An arginine near the end of a helix on the bacterial ribonuclease VapC lay at the centre of this site, contacted by both the heavy and light chains of an antibody Fv. Every structure and effect described here was computed, and none was measured. Numbering is sequential along each chain.

Target: MSDLLVDTDVLVDHLRGARRLDVAGRAASYSTITRCELFAGRATDEDRVRRLLAPFRELAVDRAVAERAGRIRRETGLRTPDALIAATAVEHGLALLTRNRAEFGRVAGLRMADLAGS

Starting design and first template: VH: QVQLVESGGGVVRPGRSLRLSCAASGFTFSDFGMNWVRQAPGKGLEWVAYITADGGNKYYRDSVKGRFTISRDDSKNTLYLQMNSLRTEDTAVYYCARGRTLSSSRPLSETDGPVWGLGTTVTVSS VL: DIVMTQSPLSLSVTPGEPASISCRSSQSLIYYKGQNYLDWYLQKPGHSPQLLIYLASNRFSGVPDRFSGSGSGTEYTLKISRVEAEDVGVYYCMQMNEPPHTFGQGTKLEIK

Predicted structure:
């Protein structure tokens, strides 16, 4: 029972210790786009990123996700990485956990997980 | 409402110790990394120390490393700064701060924004 | 550590006139998602610092639109289109690209 797709920004905060990630016992997934973004950090500890991601389910960008992301970009103006993440959540029926709620809120059909108090 | 209140400042002689406390309220303290930032009289802001949300990593500016210890007690919603071997150049107002989220979110909500205390004054003089 | 250098260190401005403050970093502040991890703070006399601008160009909640930020990479600018008496204080840039998060020296703004 996987409820969540975790956006990169939540994981960046967690890796840097600024904000703790708490999925409250729910299964969580992330996109391979998120893996790419986490590995792009100038001072990235790659082993630490691997350990962070290991308990979560990885979701690749396939044709269905890519095509939906294209439509999301056209309709909302979201940048490609965010459009791919939104498309992944929609295609897999997942609620998106993100701090960037205003940008993602423009995506039709995207469910947003509650971040209140975190 | 989110609030940070520092205490424990005072006047001490060089070589002595002080412990600063910062009481947090209005948010789940254990979820957040925390900072100490200081400001010497008439001078600019200077970061001092940072502790991660889980307490597993602690970071210090070079000039205080080995003398200052940042710590947290999540059961009491309190951040600490133990200051040993104090020097006259440590004289400053010390602020407790919760930094903003590192995310690229726009707009940045007030709950993701920074929170600063009012500061507590430390004076180190002979 | 990333060194942040502000210019000028002091400004004296007639009310209603513009002000401009520069900030230079010792290395690029471009990081996560290509954003510039540079913030601007104002510390009014007798108060704690308050956030004005985040990610180089975004106004924080409640900040008047006469404040704007721009820049990329290693060079950043804070502009105040028409200075008001309440704008008096010390302005700091701060990088959030990597810990430790470091500040510029500050720019004191005064009213003539």
């Amino acid at each position: 029972m996987s409820d969540l797709l975790v956006d990169t920004d939540v994981l960046v905060d967690h890796l840097r210790g600024a904000r703790r990630l708490d999925v409250a016992g729910r299964a969580a997934s992330y996109s391979t786009i998120t893996r790419c973004e986490l590995f792009a950090g100038r001072a990235t500890d790659e082993d630490r990123v691997r350990r962070l991601l290991a308990p979560f389910r990885e979701l690749a960008v396939d044709r269905a996700v890519a095509e939906r992301a294209g439509r999301i970009r056209r309709e909302t103006g979201l940048r490609t990485p965010d459009a791919l993440i939104a498309a992944t959540a929609v295609e897999h029926g997942l609620a998106l956990l993100t701090r960037n709620r205003a940008e993602f809120g423009r995506v039709a059909g995207l469910r947003m997980a509650d971040l209140a108090g975190s | 409402q989110v609030q940070l209140v520092e205490s424990g400042g005072g006047v001490v002689r060089p070589g002595r110790s002080l412990r600063l406390s910062c009481a947090a309220s209005g948010f789940t303290f254990s979820d957040f990394g925390m900072n100490w930032v200081r400001q010497a009289p008439g001078k600019g802001l200077e970061w001092v120390a940072y502790i991660t949300a889980d307490g597993g990593n602690k970071y210090y500016r070079d000039s205080v490393k080995g003398r200052f210890t940042i710590s947290r007690d999540d059961s009491k919603n309190t951040l600490y700064l133990q200051m040993n071997s104090l020097r006259t150049e440590d004289t400053a107002v010390y602020y407790c701060a919760r930094g903003r989220t590192l995310s690229s979110s726009r707009p940045l909500s007030e709950t993701d924004g920074p929170v600063w205390g009012l500061g507590t004054t430390v004076t180190v003089s002979s | 550590d990333i060194v942040m250098t502000q210019s000028p260190l002091s400004l004296s401005v007639t009310p209603g006139e513009p002000a401009s403050i520069s900030c230079r970093s010792s290395q690029s502040l471009i990081y996560y998602k290509g954003q510039n991890y540079l913030d601007w703070y104002l510390q009014k006399p007798g108060h704690s610092p308050q956030l004005l601008i985040y990610l180089a160009s975004n106004r924080f909640s409640g900040v008047p639109d006469r404040f704007s930020g721009s820049g990329s990479g290693t060079e950043y600018t804070l502009k105040i289109s028409r200075v008001e008496a309440e704008d008096v204080g010390v302005y700091y840039c701060m990088q959030m690209n990597e810990p430790p998060h470091t500040f510029g020296q500050g720019t004191k703004l005064e009213i003539k």

The first candidate combined L to K at heavy position 102 with M to Y at light position 96, and predicted affinity fell sharply. In CDR-H3, heavy L102 had rested against target R16 and A18 while its backbone bonded to D13. In CDR-L3, the backbone of light M96 had bonded to target R16. The new complex could not be modelled reliably, and neither swap could be blamed alone.

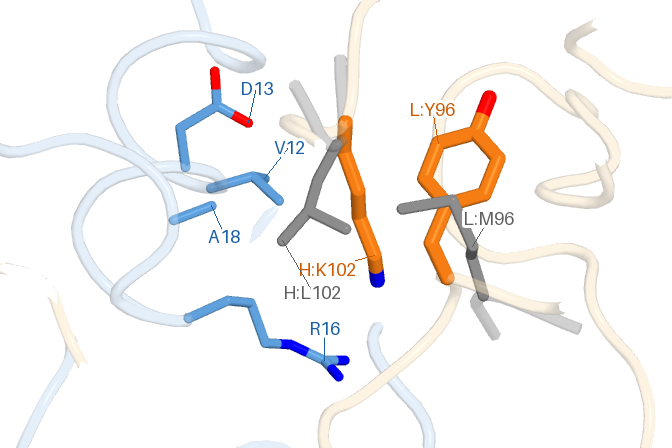
Heavy L102 to K and light M96 to Y near target D13, R16 and A18, with old side chains gray, new ones orange and target residues blue. Only one of the repeated predictions is pictured each time, with dashes for its possible hydrogen bonds; only those that persist from model to model count as bonds in the text.

Swapping R to Q at heavy position 100 made the modelled interaction much weaker. This CDR-H3 arginine had only grazed target R19, and glutamine found no lasting partner. Heavy S105 also lost contact with target R99, but these small changes hardly explained the drop.

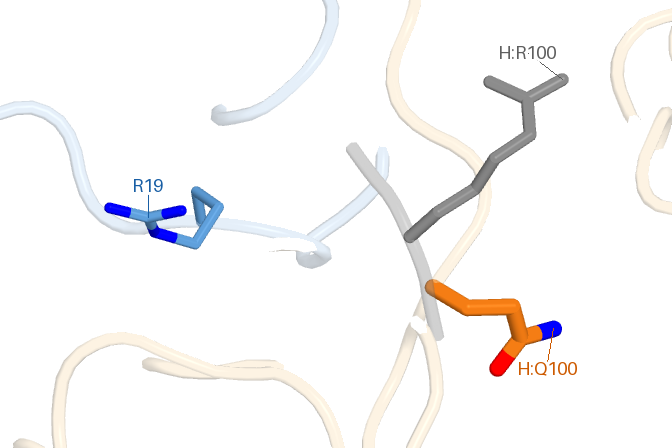
Heavy R100 to Q beside target R19.

In CDR-L1, K to N at light position 33 with Q to E at light position 35 was predicted to diminish binding greatly. Light K33 had lain against target E37 and formed a salt bridge with D82, while light Q35 had skimmed target R79. No dependable structure emerged, but making this loop more negative may have been costly beside an acidic patch.

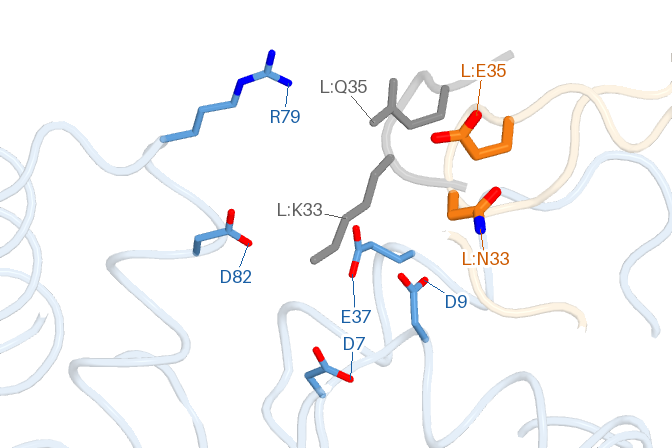
Light K33 to N and Q35 to E with target D7, D9, E37, R79 and D82.

With N to V at light position 97, predicted affinity stayed about level. Valine kept this CDR-L3 residue's backbone hydrogen bond to target R16 and added packing against R42. Nearby contacts were traded, with light Y32 leaving target T8 and D9 and reaching G41.

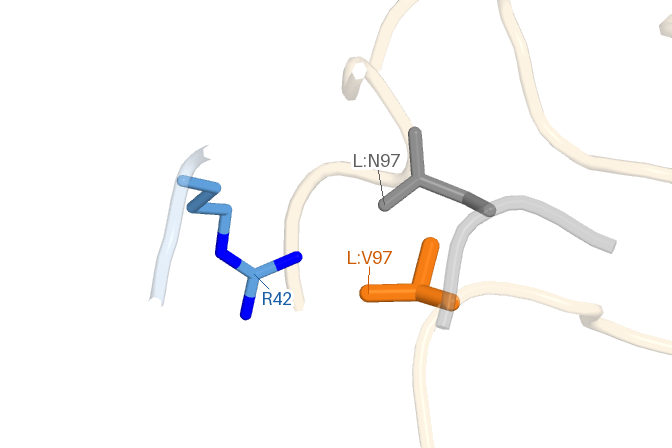
Light N97 to V beside target R42.

N to Y at light position 97 had a neutral predicted effect. Tyrosine likewise met target R42 and preserved the bond to R16, which needed no particular side chain. The starting design remained the template.

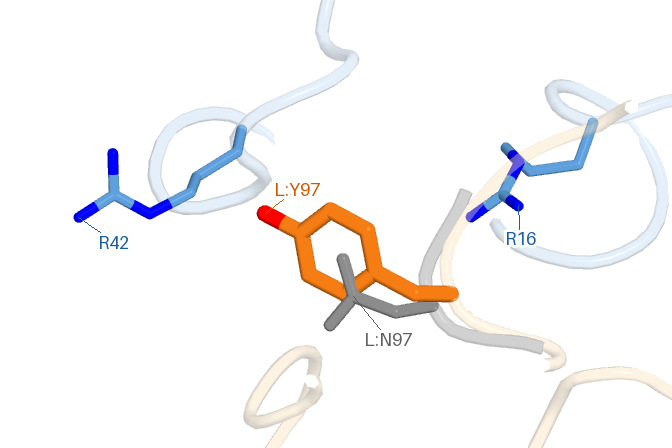
Light N97 to Y with target R16 and R42.

The next candidate paired A to F at heavy position 53 with T to E at heavy position 111, and the modelled interaction got stronger. In CDR-H2, phenylalanine retained alanine's backbone bond to target G17 and spread across H14, G17, R19 and R20. Heavy S30 gained a backbone bond to target R20, while heavy position 111 in CDR-H3 made no persistent contact before or after. The ring's added surface seemed the likelier cause, although the swaps were not tested separately. Both entered the template.

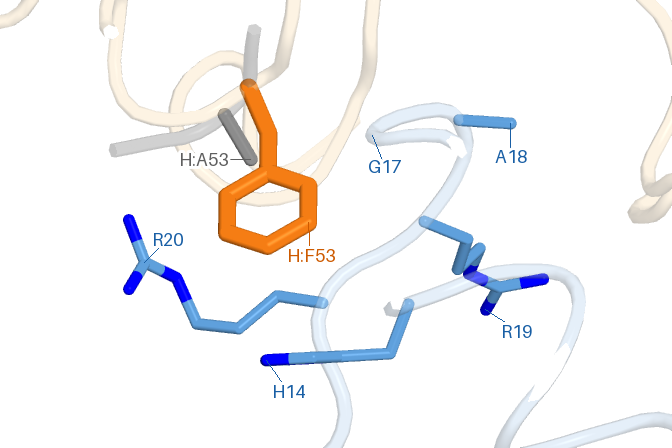
Heavy A53 to F with target H14, G17, A18, R19 and R20.

For T to N at heavy position 101 plus M to H at light position 96, the predicted effect was negative. In CDR-H3, threonine's packing against target R19 and R99 gave way to a hydrogen bond with R19. Light H96 kept the backbone bond to target R16, but light K33 lost a salt bridge with target D7. Either swap could have been responsible.

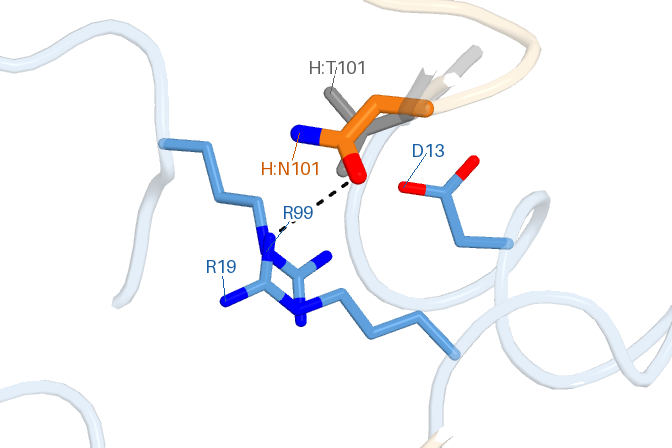
Heavy T101 to N with target D13, R19 and R99.

S to R at heavy position 104, together with N to G at light position 97, left the modelled interaction much as it was. The CDR-H3 serine had scarcely reached target D9, whereas arginine formed salt bridges with D9, D82 and E103. Glycine, however, lost the backbone bond to target R16. A gain and a loss may have cancelled, and neither swap was kept.

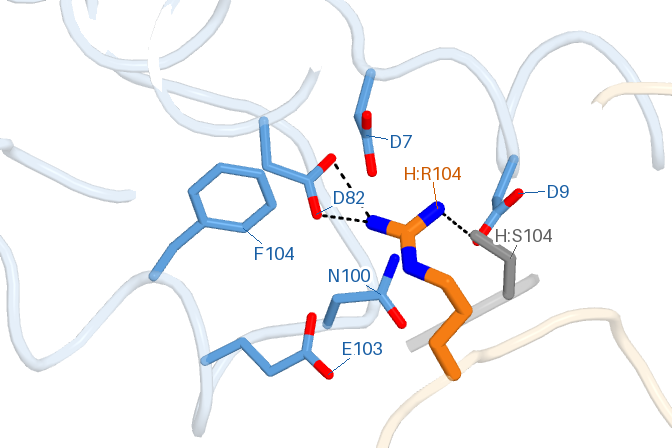
Heavy S104 to R among target D9, D82, N100 and E103.

After E to Y at light position 98, predicted affinity hardly moved. Both residues sat at the fringe of the interface in CDR-L3, brushing target R16, and tyrosine added only a faint contact with A43.

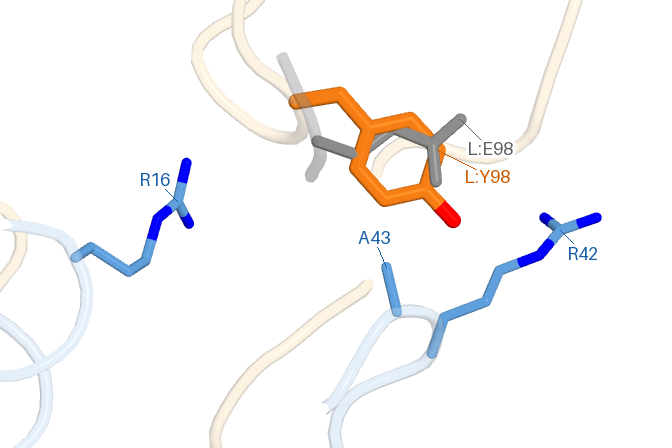
Light E98 to Y near target R16, R42 and A43.

Q to F at light position 27 made the candidate about equally likely to bind, by the model. The CDR-L1 glutamine had lacked a stable partner, whereas phenylalanine leaned on target R42. As at light position 97, extra packing on that arginine appeared to offer little, and the template was unchanged.

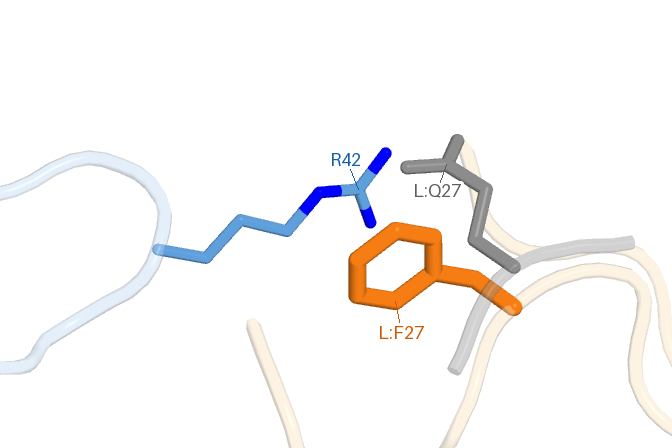
Light Q27 to F beside target R42.

On swapping F to R at heavy position 53, predicted affinity fell steeply. Phenylalanine had covered target H14, G17, R19 and R20, and with arginine the antibody could not be placed with confidence. Repulsion from the target's arginines and loss of the ring were both plausible causes.

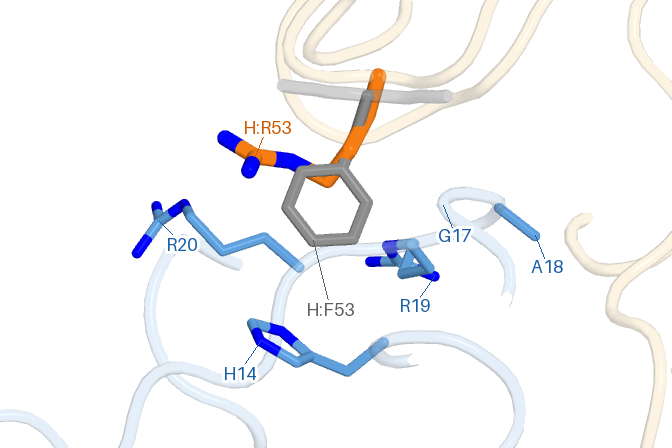
Heavy F53 to R with target H14, G17, R19 and R20.

A candidate carrying G to N at heavy position 33 and F to S at heavy position 53 was far less likely to bind, by the model. The CDR-H1 glycine had bonded backbone to backbone with target G17 and A18, right beside the phenylalanine's patch. Asparagine may have crowded that close approach, and serine offered little packing surface, but there was no trustworthy structure to check either idea.

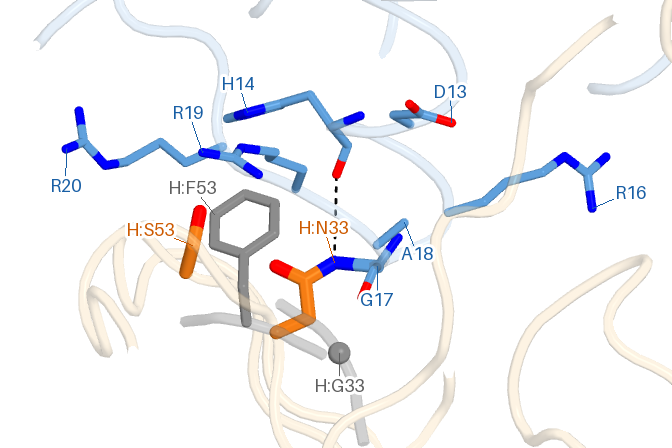
Heavy G33 to N and F53 to S near target H14 and R16 through R20.

H to Y at light position 101 was predicted to boost binding. Both side chains hydrogen-bonded to target R16 from CDR-L3, so the visible differences lay elsewhere. Light Y31 gained hydrogen bonds to target R42 and D45, and light Y32 reached target L15, although light K33 lost its salt bridges with target D7 and D82. The longer tyrosine may have seated the light chain more favorably. This candidate became the template.

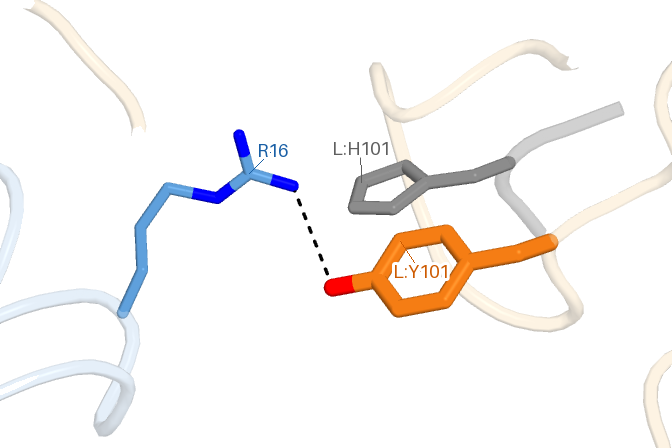
Light H101 to Y beside target R16.

With R to H at heavy position 106 and N to L at light position 97, the modelled interaction got weaker. The CDR-H3 arginine had lain against target N100 and E103, whereas histidine made only glancing contacts. Leucine kept the backbone bond to target R16 but replaced asparagine's hydrogen bonds to R42 with packing, and light Y31 lost its bonds to target R42 and D45. Either swap might have caused the decline.

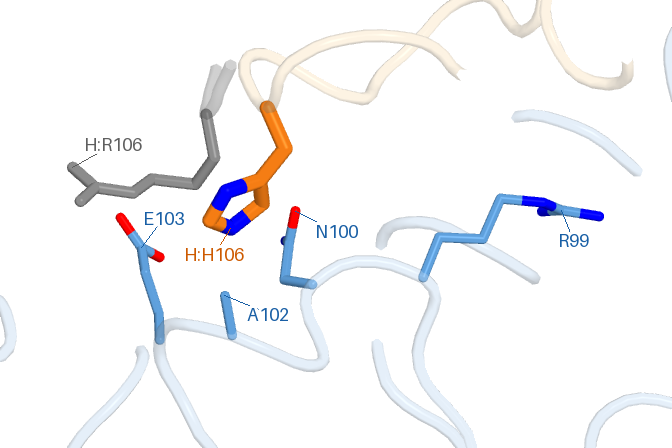
Heavy R106 to H with target R99, N100, A102 and E103.

The best design in the series carried A to F at heavy position 53, T to E at heavy position 111 and H to Y at light position 101. Its interface was modelled with confidence, and its predicted binding was far stronger than that of the start.

Best design: VH: QVQLVESGGGVVRPGRSLRLSCAASGFTFSDFGMNWVRQAPGKGLEWVAYITFDGGNKYYRDSVKGRFTISRDDSKNTLYLQMNSLRTEDTAVYYCARGRTLSSSRPLSEEDGPVWGLGTTVTVSS VL: DIVMTQSPLSLSVTPGEPASISCRSSQSLIYYKGQNYLDWYLQKPGHSPQLLIYLASNRFSGVPDRFSGSGSGTEYTLKISRVEAEDVGVYYCMQMNEPPYTFGQGTKLEIK

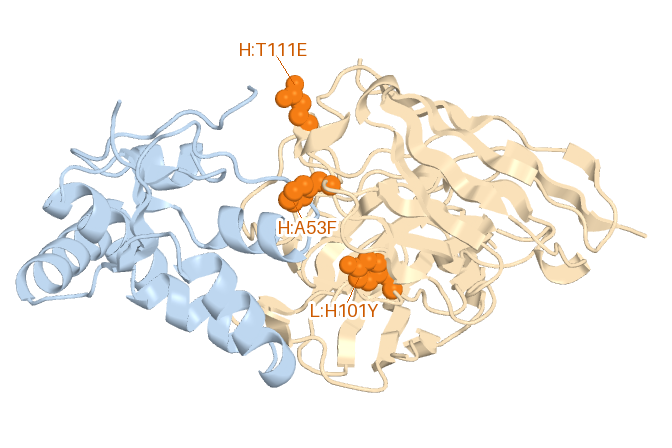
The whole final complex, with the target pale blue, the antibody pale orange and the side chains that differ from the start as orange spheres.

Overall, the predictions favored a close grip on target R16 through R20. Around target R16, that meant tyrosine at light position 101, backbone bonds from light positions 96 and 97, and nonpolar packing from heavy L102. Along the adjoining loop, it meant an aromatic ring at heavy position 53, a small glycine at heavy position 33, and acidic heavy D31 and D112 facing target R20 and R19 respectively. Light Y31 and Y32 extended the interface toward target D45, light K33 offered positive charge to the acidic patch, and arginine was much preferred to glutamine at heavy position 100. Extra packing on target R42 brought no clear predicted benefit. The changes to avoid were positive charge at heavy position 53 and, on the weaker evidence of paired swaps, lysine at heavy position 102, a larger residue at heavy position 33 and a more negative CDR-L1.